# Reading mutations at an antibody's interface with the GlcA/glcB antiterminator

The target is the PRD domain of the GlcA/glcB genes antiterminator from Staphylococcus carnosus.

Target sequence: EVRLTNEIINKSILIMEHDLKYKIDTNSIQYQRFIRHIQFLIRRLQKGEIIQVNDEFGNMLKAHYPLCYNIAVKIIKMMQQHLDVEVYEAELIYLTLHINHFTQQNEKN

Starting antibody Fv, numbered sequentially along each chain: VH: QVQLVQSGAEVKKPGASVKVSCKGSGYTFTDSNIHWVRQAPGQRLEWIGEISPKKGTTKYNQKFKGRVTLTVDISASTAYMELSSLRSEDTAVYYCARDFFVIQAAIWGQGTLVTVSS VL: DVVMTQSPLSLPVTPGEPASISCRSSQSFGYYPAEFGFNWYLQKPGQSPQLLIYGIYYQYSGVPDRFSGSGSGTDFTLKISRVEAEDVGVYYCMQSLQLPITFGQGTKVEIK

The predicted pose of the binder on its target:
Amino acid sequence: EVRLTNEIINKSILIMEHDLKYKIDTNSIQYQRFIRHIQFLIRRLQKGEIIQVNDEFGNMLKAHYPLCYNIAVKIIKMMQQHLDVEVYEAELIYLTLHINHFTQQNEKN
Amino acid sequence: QVQLVQSGAEVKKPGASVKVSCKGSGYTFTDSNIHWVRQAPGQRLEWIGEISPKKGTTKYNQKFKGRVTLTVDISASTAYMELSSLRSEDTAVYYCARDFFVIQAAIWGQGTLVTVSS
Amino acid sequence: DVVMTQSPLSLPVTPGEPASISCRSSQSFGYYPAEFGFNWYLQKPGQSPQLLIYGIYYQYSGVPDRFSGSGSGTDFTLKISRVEAEDVGVYYCMQSLQLPITFGQGTKVEIK
């Protein structure tokens, strides 16, 4: 549903802005790539598709990227509530890495 | 910190075998798959195969299947690549590389020169 | 096998100037997670390869921000916004979308 997807996107951005402590430029390429990531995640969850990874990386991911990991967890929990689905560790990994990239691009600019 | 340390250079005759080791440190060895990649002089990088230390499963480039065996010794945090029936065209630097989460071949060992000559 | 084709194969540069390297794949990449099957590496003289960019766009830890990646589908680009002397070496693109993992021919970047 387009309305539900837009709601999840808007809440994801609010979580990002709150925890990163800056306003996101919605005209940037970084925003467009992030939104694309969220849209594909939602689509995969709605189709019941699961990305597999070899190992449980949770503690190591949290240790390497604590801020970005916490943001990703908040977004994932919000998605699980809105979509009434379970989201598996692989999606948390990819989202954490994307958020880390996002913060690196915005900090340097 | 150095994370992958490989065994030293080898000189072999055609028809022999070579076994290169790759010792991991500074991470939990079973958390990352290990790739093996070689580079002949002046040539591009060539993937040999991959082993999962946790599962013990292997994937091989079909070019090398039948001549290459990838193994691990988890207690020693060491991966091995054995290449048999060596030919002169197997002269190359052999690298191990490990994954970092979903990022493949992120961290590389220093390389091991294997020279095959009569 | 997926063929990765780089251009140029040789790239003489002047320090302080931008540089750009292209890589074309014989197979199209979809959106993530497929995008994470595309990496850029630098092999400095006498050294092993080092990861620069993963997932087409994502700078690996410790990589200077002058390196950036872009592209989609079959066409990918690595850019160096201001080349430094330490950036010399051979740059490789890599795909792991399909086995066997394959690399481009390499682009040798040299100071003129």
């Amino acid at each position: 549903e387009v309305r539900l997807t837009n709601e999840i996107i808007n809440k994801s951005i609010l979580i990002m802005e709150h925890d990163l402590k800056y306003k996101i430029d919605t005209n940037s390429i970084q925003y467009q790539r992030f939104i694309r990531h969220i849209q594909f995640l939602i689509r995969r969850l709605q189709k019941g598709e699961i990305i597999q990874v070899n190992d449980e990386f949770g503690n190591m991911l949290k240790a390497h990227y604590p801020l970005c990991y916490n943001i990703a967890v908040k977004i994932i929990k919000m998605m699980q509530q809105h979509l009434d689905v379970e989201v598996y560790e692989a999606e948390l990994i990819y989202l954490t890495l994307h958020i880390n990239h996002f913060t690196q691009q915005n900090e340097k600019n | 910190q150095v994370q992958l340390v490989q065994s030293g250079a080898e000189v072999k005759k055609p028809g022999a075998s070579v076994k290169v080791s790759c010792k991991g440190s500074g991470y939990t060895f079973t958390d990352s798959n290990i790739h093996w990649v070689r580079q002949a002089p002046g040539q591009r990088l060539e993937w040999i195969g991959e082993i999962s230390p946790k599962k013990g499963t292997t994937k091989y480039n079909q070019k090398f299947k039948g001549r290459v065996t990838l193994t691990v010794d988890i207690s020693a945090s060491t991966a091995y690549m054995e290449l048999s029936s060596l030919r002169s065209e197997d002269t190359a630097v052999y690298y191990c590389a490990r994954d970092f989460f979903v990022i493949q071949a992120a961290i590389w060992g220093q390389g091991t020169l294997v020279t095959v000559s009569s | 096998d997926v063929v990765m084709t780089q251009s140029p194969l040789s790239l003489p540069v002047t320090p302080g100037e931008p540089a750009s390297i292209s890589c074309r794949s014989s197979q199209s990449f979809g959106y993530y997670p497929a995008e994470f099957g595309f990496n850029w590496y630098l092999q400095k003289p006498g050294q092993s390869p080092q990861l620069l960019i993963y997932g087409i766009y994502y700078q690996y830890s410790g990589v200077p921000d002058r390196f950036s990646g872009s592209g989609s589908g079959t066409d990918f680009t690595l850019k160096i916004s201001r080349v430094e002397a330490e950036d010399v070496g051979v740059y490789y693109c890599m795909q792991s979308l399909q086995l066997p993992i394959t690399f481009g021919q390499g682009t040798k970047v040299e100071i003129k």

All structures and binding changes described here are computed predictions rather than laboratory observations.

## Trial 1

How does light Y57Q affect binding?

Prediction: Very negatively, so the starting design remains the baseline. In CDR-L2, light Tyr57 rests against target Arg33 and hydrogen-bonds to Arg36. With glutamine, no reliable complex emerges. A plausible reason is that glutamine, although able to hydrogen-bond, lacks the flat aromatic face that suits an arginine neighbour.

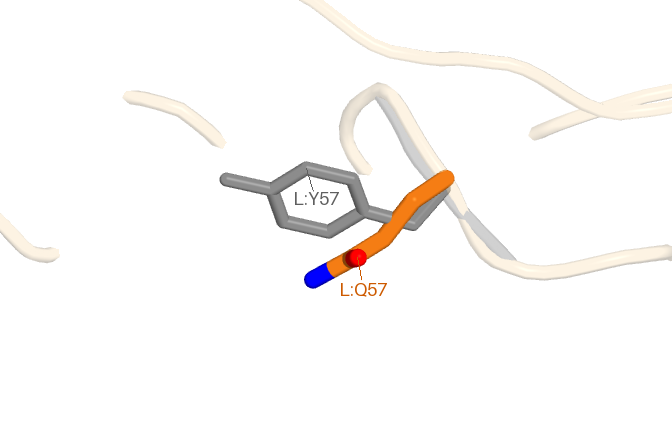
Light Y57Q, with the old binder overlaid on the new pose, the old side chain gray, the new one orange, and no target residue (otherwise blue) near enough to draw. These views use one predicted model apiece and draw its polar contacts as dashes; some don't hold up in repeat predictions, and the text doesn't count them.

## Trial 2

Does the variant with heavy F101L and light F29I/Y31D lose affinity?

Prediction: Yes, a great deal, and the baseline stays. Heavy Phe101 in CDR-H3 lies against the target's hydrophobic Phe57, Met60 and Leu61. In CDR-L1, light Tyr31 touches target Arg36 and Phe40, while light Phe29 has no lasting contact. The variant cannot be placed with confidence. Losing two contacting rings is a likely cause, but the mutations cannot be judged separately.

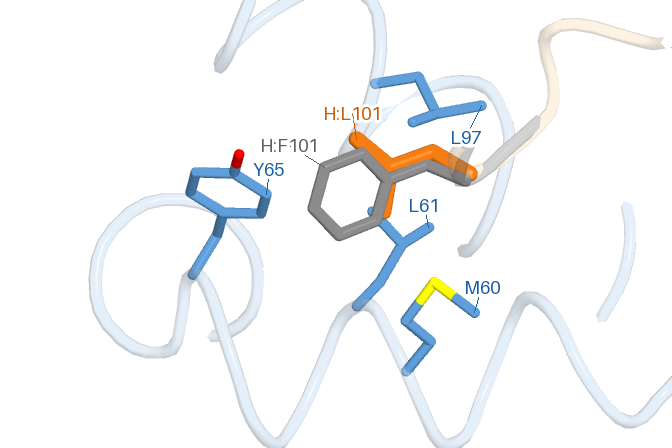
Heavy F101L with target Met60, Leu61, Tyr65 and Leu97, the old binder overlaid on the new pose.

## Trial 3

Is the version with heavy D31L and light Y54W a better binder than the baseline?

Prediction: No, it is a far poorer one and is dropped. Heavy Asp31 in CDR-H1 contacts target Met60, and the framework residue light Tyr54 only grazes target Leu97. Leucine and tryptophan might seem suited to such nonpolar neighbours, yet the variant has no dependable pose. The contacts do not explain the loss.

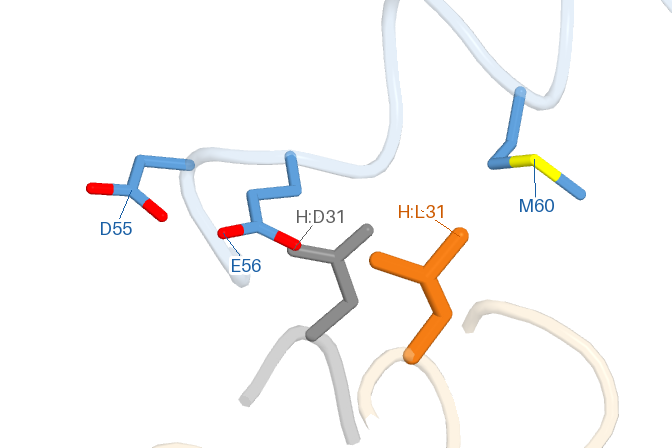
Heavy D31L with target Asp55, Glu56 and Met60.

## Trial 4

What do heavy K54H/I103E and light Y32N do to binding?

Prediction: They impair it severely, and none is kept. Light Tyr32 sits among target His37, Phe40, Arg44 and Tyr94, hydrogen-bonding to Arg44 and Glu91. Heavy Lys54 in CDR-H2 merely brushes target Asn54, and heavy Ile103 in CDR-H3 has no steady partner. The new complex is too uncertain to read. The tyrosine has the most contacts to lose, but either heavy mutation could also be responsible.

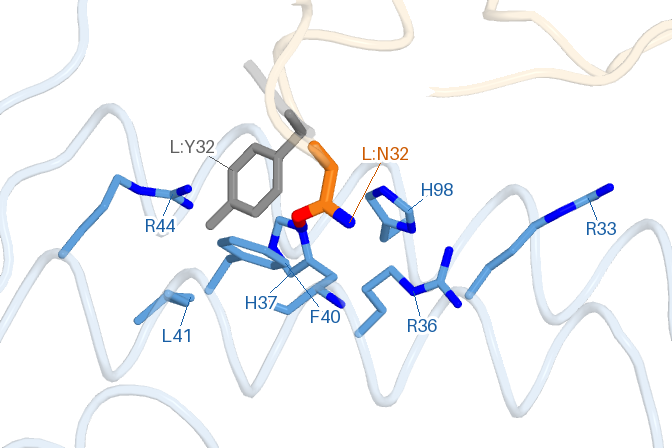
Light Y32N with target residues including His37, Phe40, Leu41 and Arg44.

## Trial 5

Would you agree that heavy F101P makes a better binder than the baseline?

Prediction: Disagree; it binds far worse, so heavy Phe101 stays. Its ring covers target Phe57, Met60 and Leu61, whereas the proline variant finds no convincing fit. Proline offers much less hydrophobic surface and restricts the backbone, so it may both vacate this patch and distort CDR-H3.

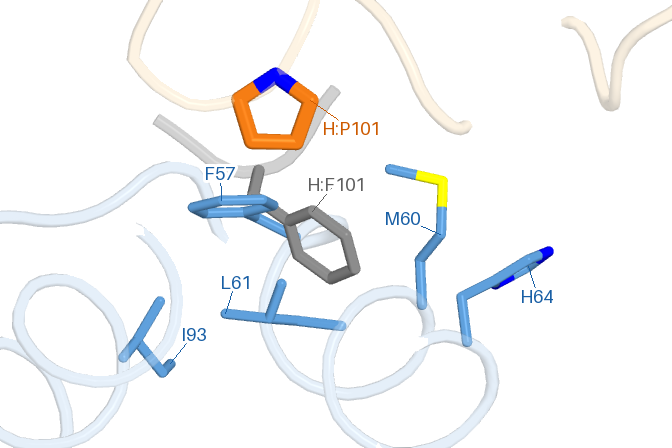
Heavy F101P with target Phe57, Met60, Leu61, His64 and Ile93.

## Trial 6

Is binding tighter or looser after light Q59R?

Prediction: Neither, really, and the baseline is unchanged. Light Gln59 in CDR-L2 hydrogen-bonds to target Lys108, while arginine only skims target His101, Gln104 and Gln105. Elsewhere, the salt bridge from light Glu35 to target Arg36 disappears, but heavy Val102 reaches target Phe57 and light Tyr31 bonds to the backbone of target Arg33. Gains and losses appear to cancel.

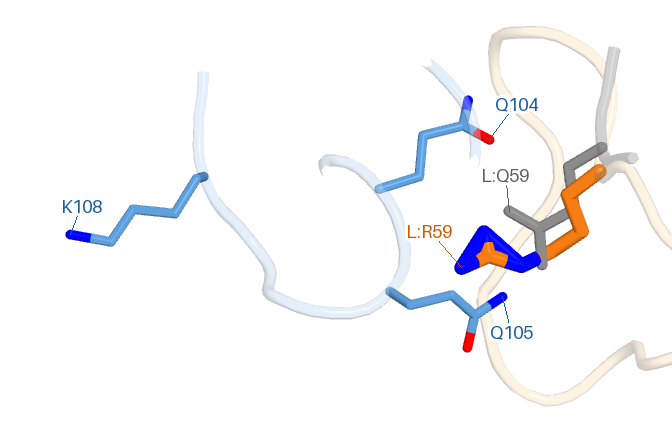
Light Q59R with target Gln104, Gln105 and Lys108.

## Trial 7

How is binding affected by light Y58M?

Prediction: Positively, and this variant becomes the baseline. Light Tyr58 in CDR-L2 contacts target Leu97, His98 and His101, with a hydrogen bond to His98. Methionine gives up that bond and Leu97 but still touches both histidines. Meanwhile, light Phe36 picks up target Leu97, and light Tyr57 reaches target His101. The slimmer, flexible side chain may let its neighbours settle closer, outweighing the lost bond.

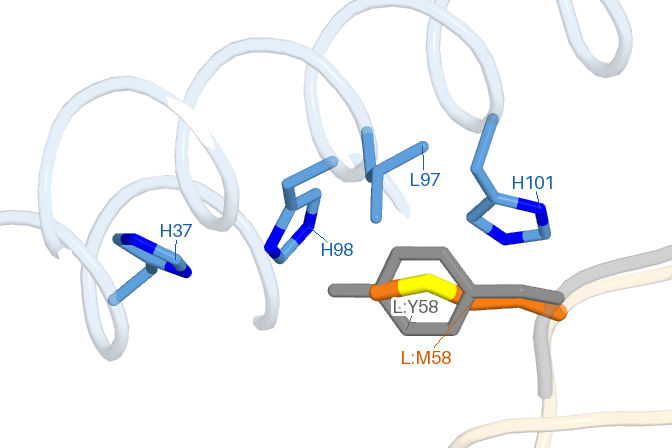
Light Y58M with target His37, Leu97, His98 and His101.

## Trial 8

Does light Y31D/F36Y cost affinity?

Prediction: Yes, the loss is large, and the pair is discarded. Light Asp31 keeps the tyrosine's contact with target Phe40 but loses Arg36, despite their opposite charges. Also in CDR-L1, light Tyr36 keeps target Tyr94 but loses Leu97. Light Tyr32 now bonds to target Arg44 through its backbone instead of its side chain. Thinner packing at both mutated sites may contribute.

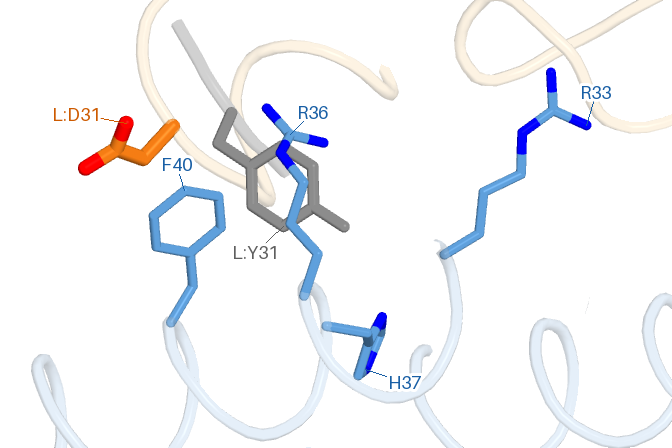
Light Y31D with target Arg33, Arg36, His37 and Phe40.

## Trial 9

Do heavy V102W and light Y31L give a better binder than the baseline?

Prediction: No, a much poorer one, so the baseline holds. Heavy Val102 in CDR-H3 fits against target Ile93 and Tyr94, and light Tyr31 against target Arg36 and Phe40. No trustworthy pose results for the variant. Tryptophan may be too bulky for the valine's place, although this trial does not isolate it.

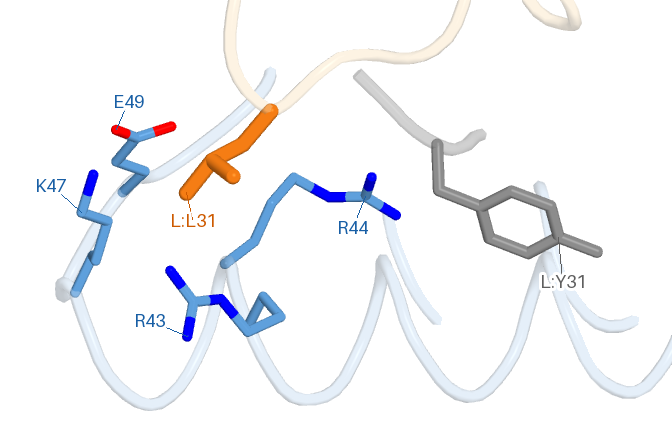
Light Y31L with target Arg43, Arg44, Lys47 and Glu49, the old binder overlaid on the new pose.

## Trial 10

What does light Y31L/Y32D do to binding?

Prediction: It enhances binding slightly, and both mutations enter the baseline. Light Leu31 holds target Phe40 but lets go of Arg36. Light Asp32 gives up target Tyr94 and Glu91, stays against His37 and Phe40, and hydrogen-bonds to His37. It also engages target Arg44 through a salt bridge and a backbone hydrogen bond. These polar contacts may compensate for the missing ring. Leucine's acceptability here also points suspicion toward heavy V102W in trial 9.

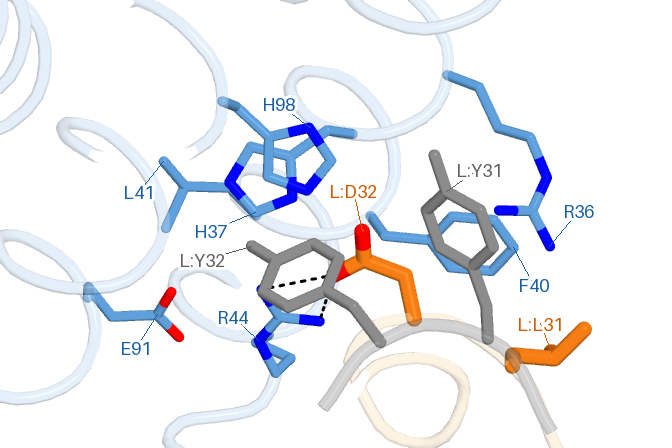
Light Y31L/Y32D with target residues including Arg36, His37, Phe40, Arg44 and Glu91.

## Trial 11

Suppose someone claims that light F36Y improves on the baseline: do you agree or disagree?

Prediction: Disagree; it binds worse and is set aside. Light Phe36 touches target Tyr94, Leu97 and, in this baseline, His98. Tyrosine adds a hydrogen bond to His98 but loses Leu97, as in trial 8. Packing also lapses between light Asp32 and target His37, and between light Pro33 and target Tyr94. Accommodating the hydroxyl seems to cost more than its bond returns.

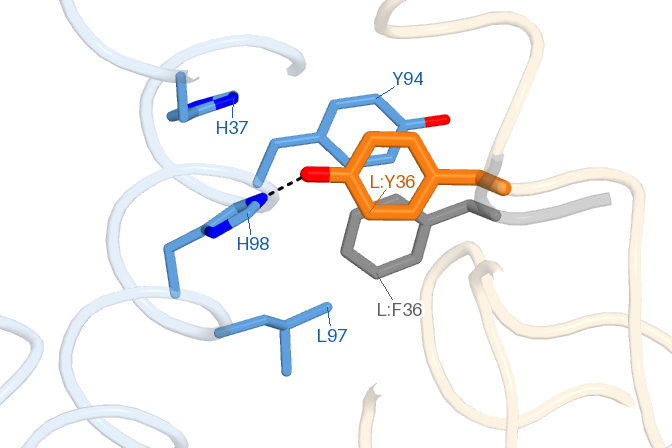
Light F36Y with target His37, Tyr94, Leu97 and His98.

## Trial 12

Tighter or looser binding after heavy S32F and light L31Y/D32Y?

Prediction: Slightly tighter, making this the baseline. Heavy Ser32 in CDR-H1 has no consistent contact, whereas phenylalanine reaches target Phe57 and Met60. Light Tyr31 regains target Arg36. Light Tyr32 trades the salt bridge for contacts with target Leu41 and Tyr94 and hydrogen bonds to Arg44 and Glu91.

With both tyrosines restored, only heavy S32F separates this design from that of trial 7. Its edge over that design therefore plausibly comes from fuller coverage of the hydrophobic patch.

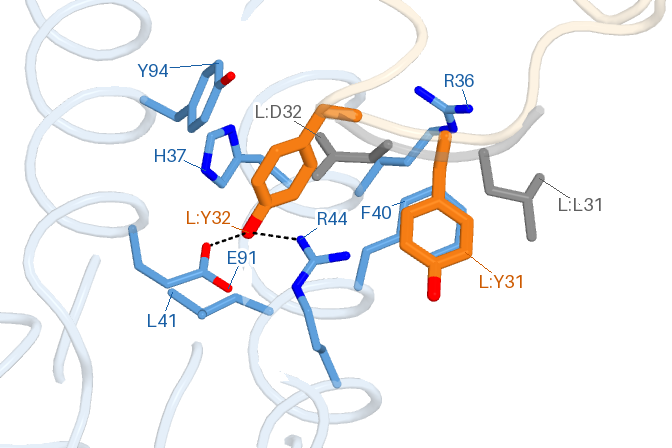
Light L31Y/D32Y with target residues including Arg36, Phe40, Arg44, Glu91 and Tyr94.

## Trial 13

How does binding respond to light Y31D/M58Y?

Prediction: Very negatively, and the baseline stands. Light Asp31 exchanges target Arg36 for a salt bridge with Arg43, and light Tyr58 recovers its hydrogen bond to target His98. However, heavy Phe100 and Phe101 lose target His64, and heavy Val102 loses target Ile93. The new contacts apparently fail to offset a shifted CDR-H3, and either mutation could contribute.

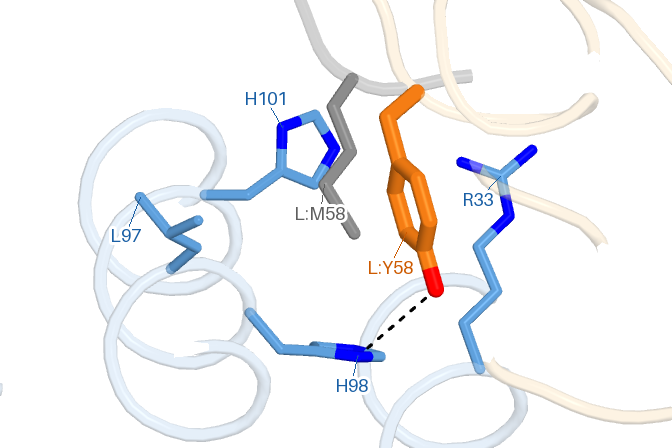
Light M58Y with target Arg33, Leu97, His98 and His101.

## Trial 14

Does the variant with heavy K55D and light Y31D lose affinity?

Prediction: Yes, affinity is lost, and neither mutation is kept. Heavy Lys55 in CDR-H2 hydrogen-bonds to the backbone of target Asn54, while the shorter aspartate finds no stable partner. Light Asp31 again swaps target Arg36 for Arg43. Elsewhere, heavy Asp31 approaches the like-charged target Glu56, and light Tyr32 loses a hydrogen bond to target Arg44. Lost contacts and repulsion may together outweigh the new salt bridge.

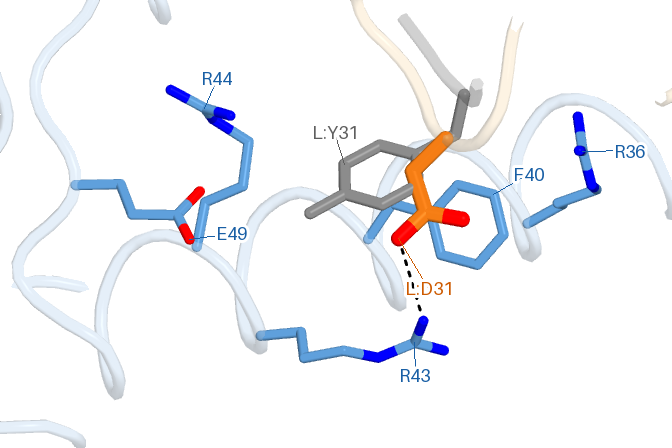
Light Y31D with target Arg36, Phe40, Arg43, Arg44 and Glu49.

## What the predictions favor

The best design is that of trial 12, which carries heavy S32F and light Y58M. It has a confidently modelled interface and is predicted to bind far better than the start.

Final sequences: VH: QVQLVQSGAEVKKPGASVKVSCKGSGYTFTDFNIHWVRQAPGQRLEWIGEISPKKGTTKYNQKFKGRVTLTVDISASTAYMELSSLRSEDTAVYYCARDFFVIQAAIWGQGTLVTVSS VL: DVVMTQSPLSLPVTPGEPASISCRSSQSFGYYPAEFGFNWYLQKPGQSPQLLIYGIYMQYSGVPDRFSGSGSGTDFTLKISRVEAEDVGVYYCMQSLQLPITFGQGTKVEIK

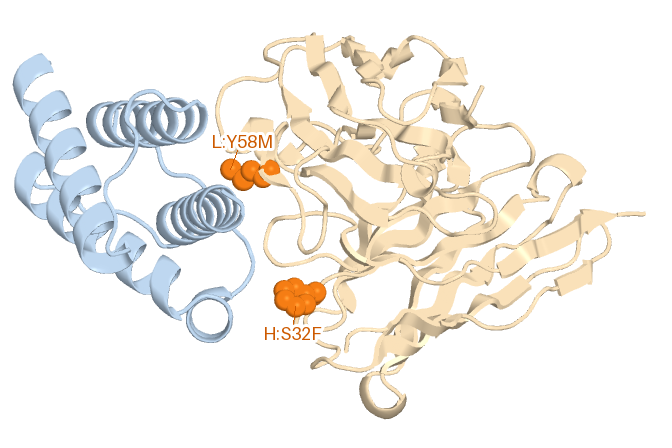
The final complex, with the target pale blue, the binder pale orange, and the side chains changed by heavy S32F and light Y58M as orange spheres.

On the heavy chain, the predictions favor phenylalanines at 32 and 101 over the target's hydrophobic patch around Phe57 and Met60. Heavy Phe100 meets target His64 and Tyr65, and compact heavy Val102 fits against target Ile93 and Tyr94.

On the light chain, they favor tyrosines at 31 and 32 around target Arg36, Phe40 and Arg44, although leucine and aspartate together also serve. They prefer light Phe36 beside target Tyr94 and Leu97, light Tyr57 against target Arg33, and flexible, nonpolar light Met58 against target His98 and His101.

They disfavor heavy F101P, light Y57Q and light F36Y individually. Light Y31D and heavy V102W are also suspect, though both are tried only in combination. Against this target, a new hydrogen bond or salt bridge is seldom predicted to pay when it disturbs the surrounding packing.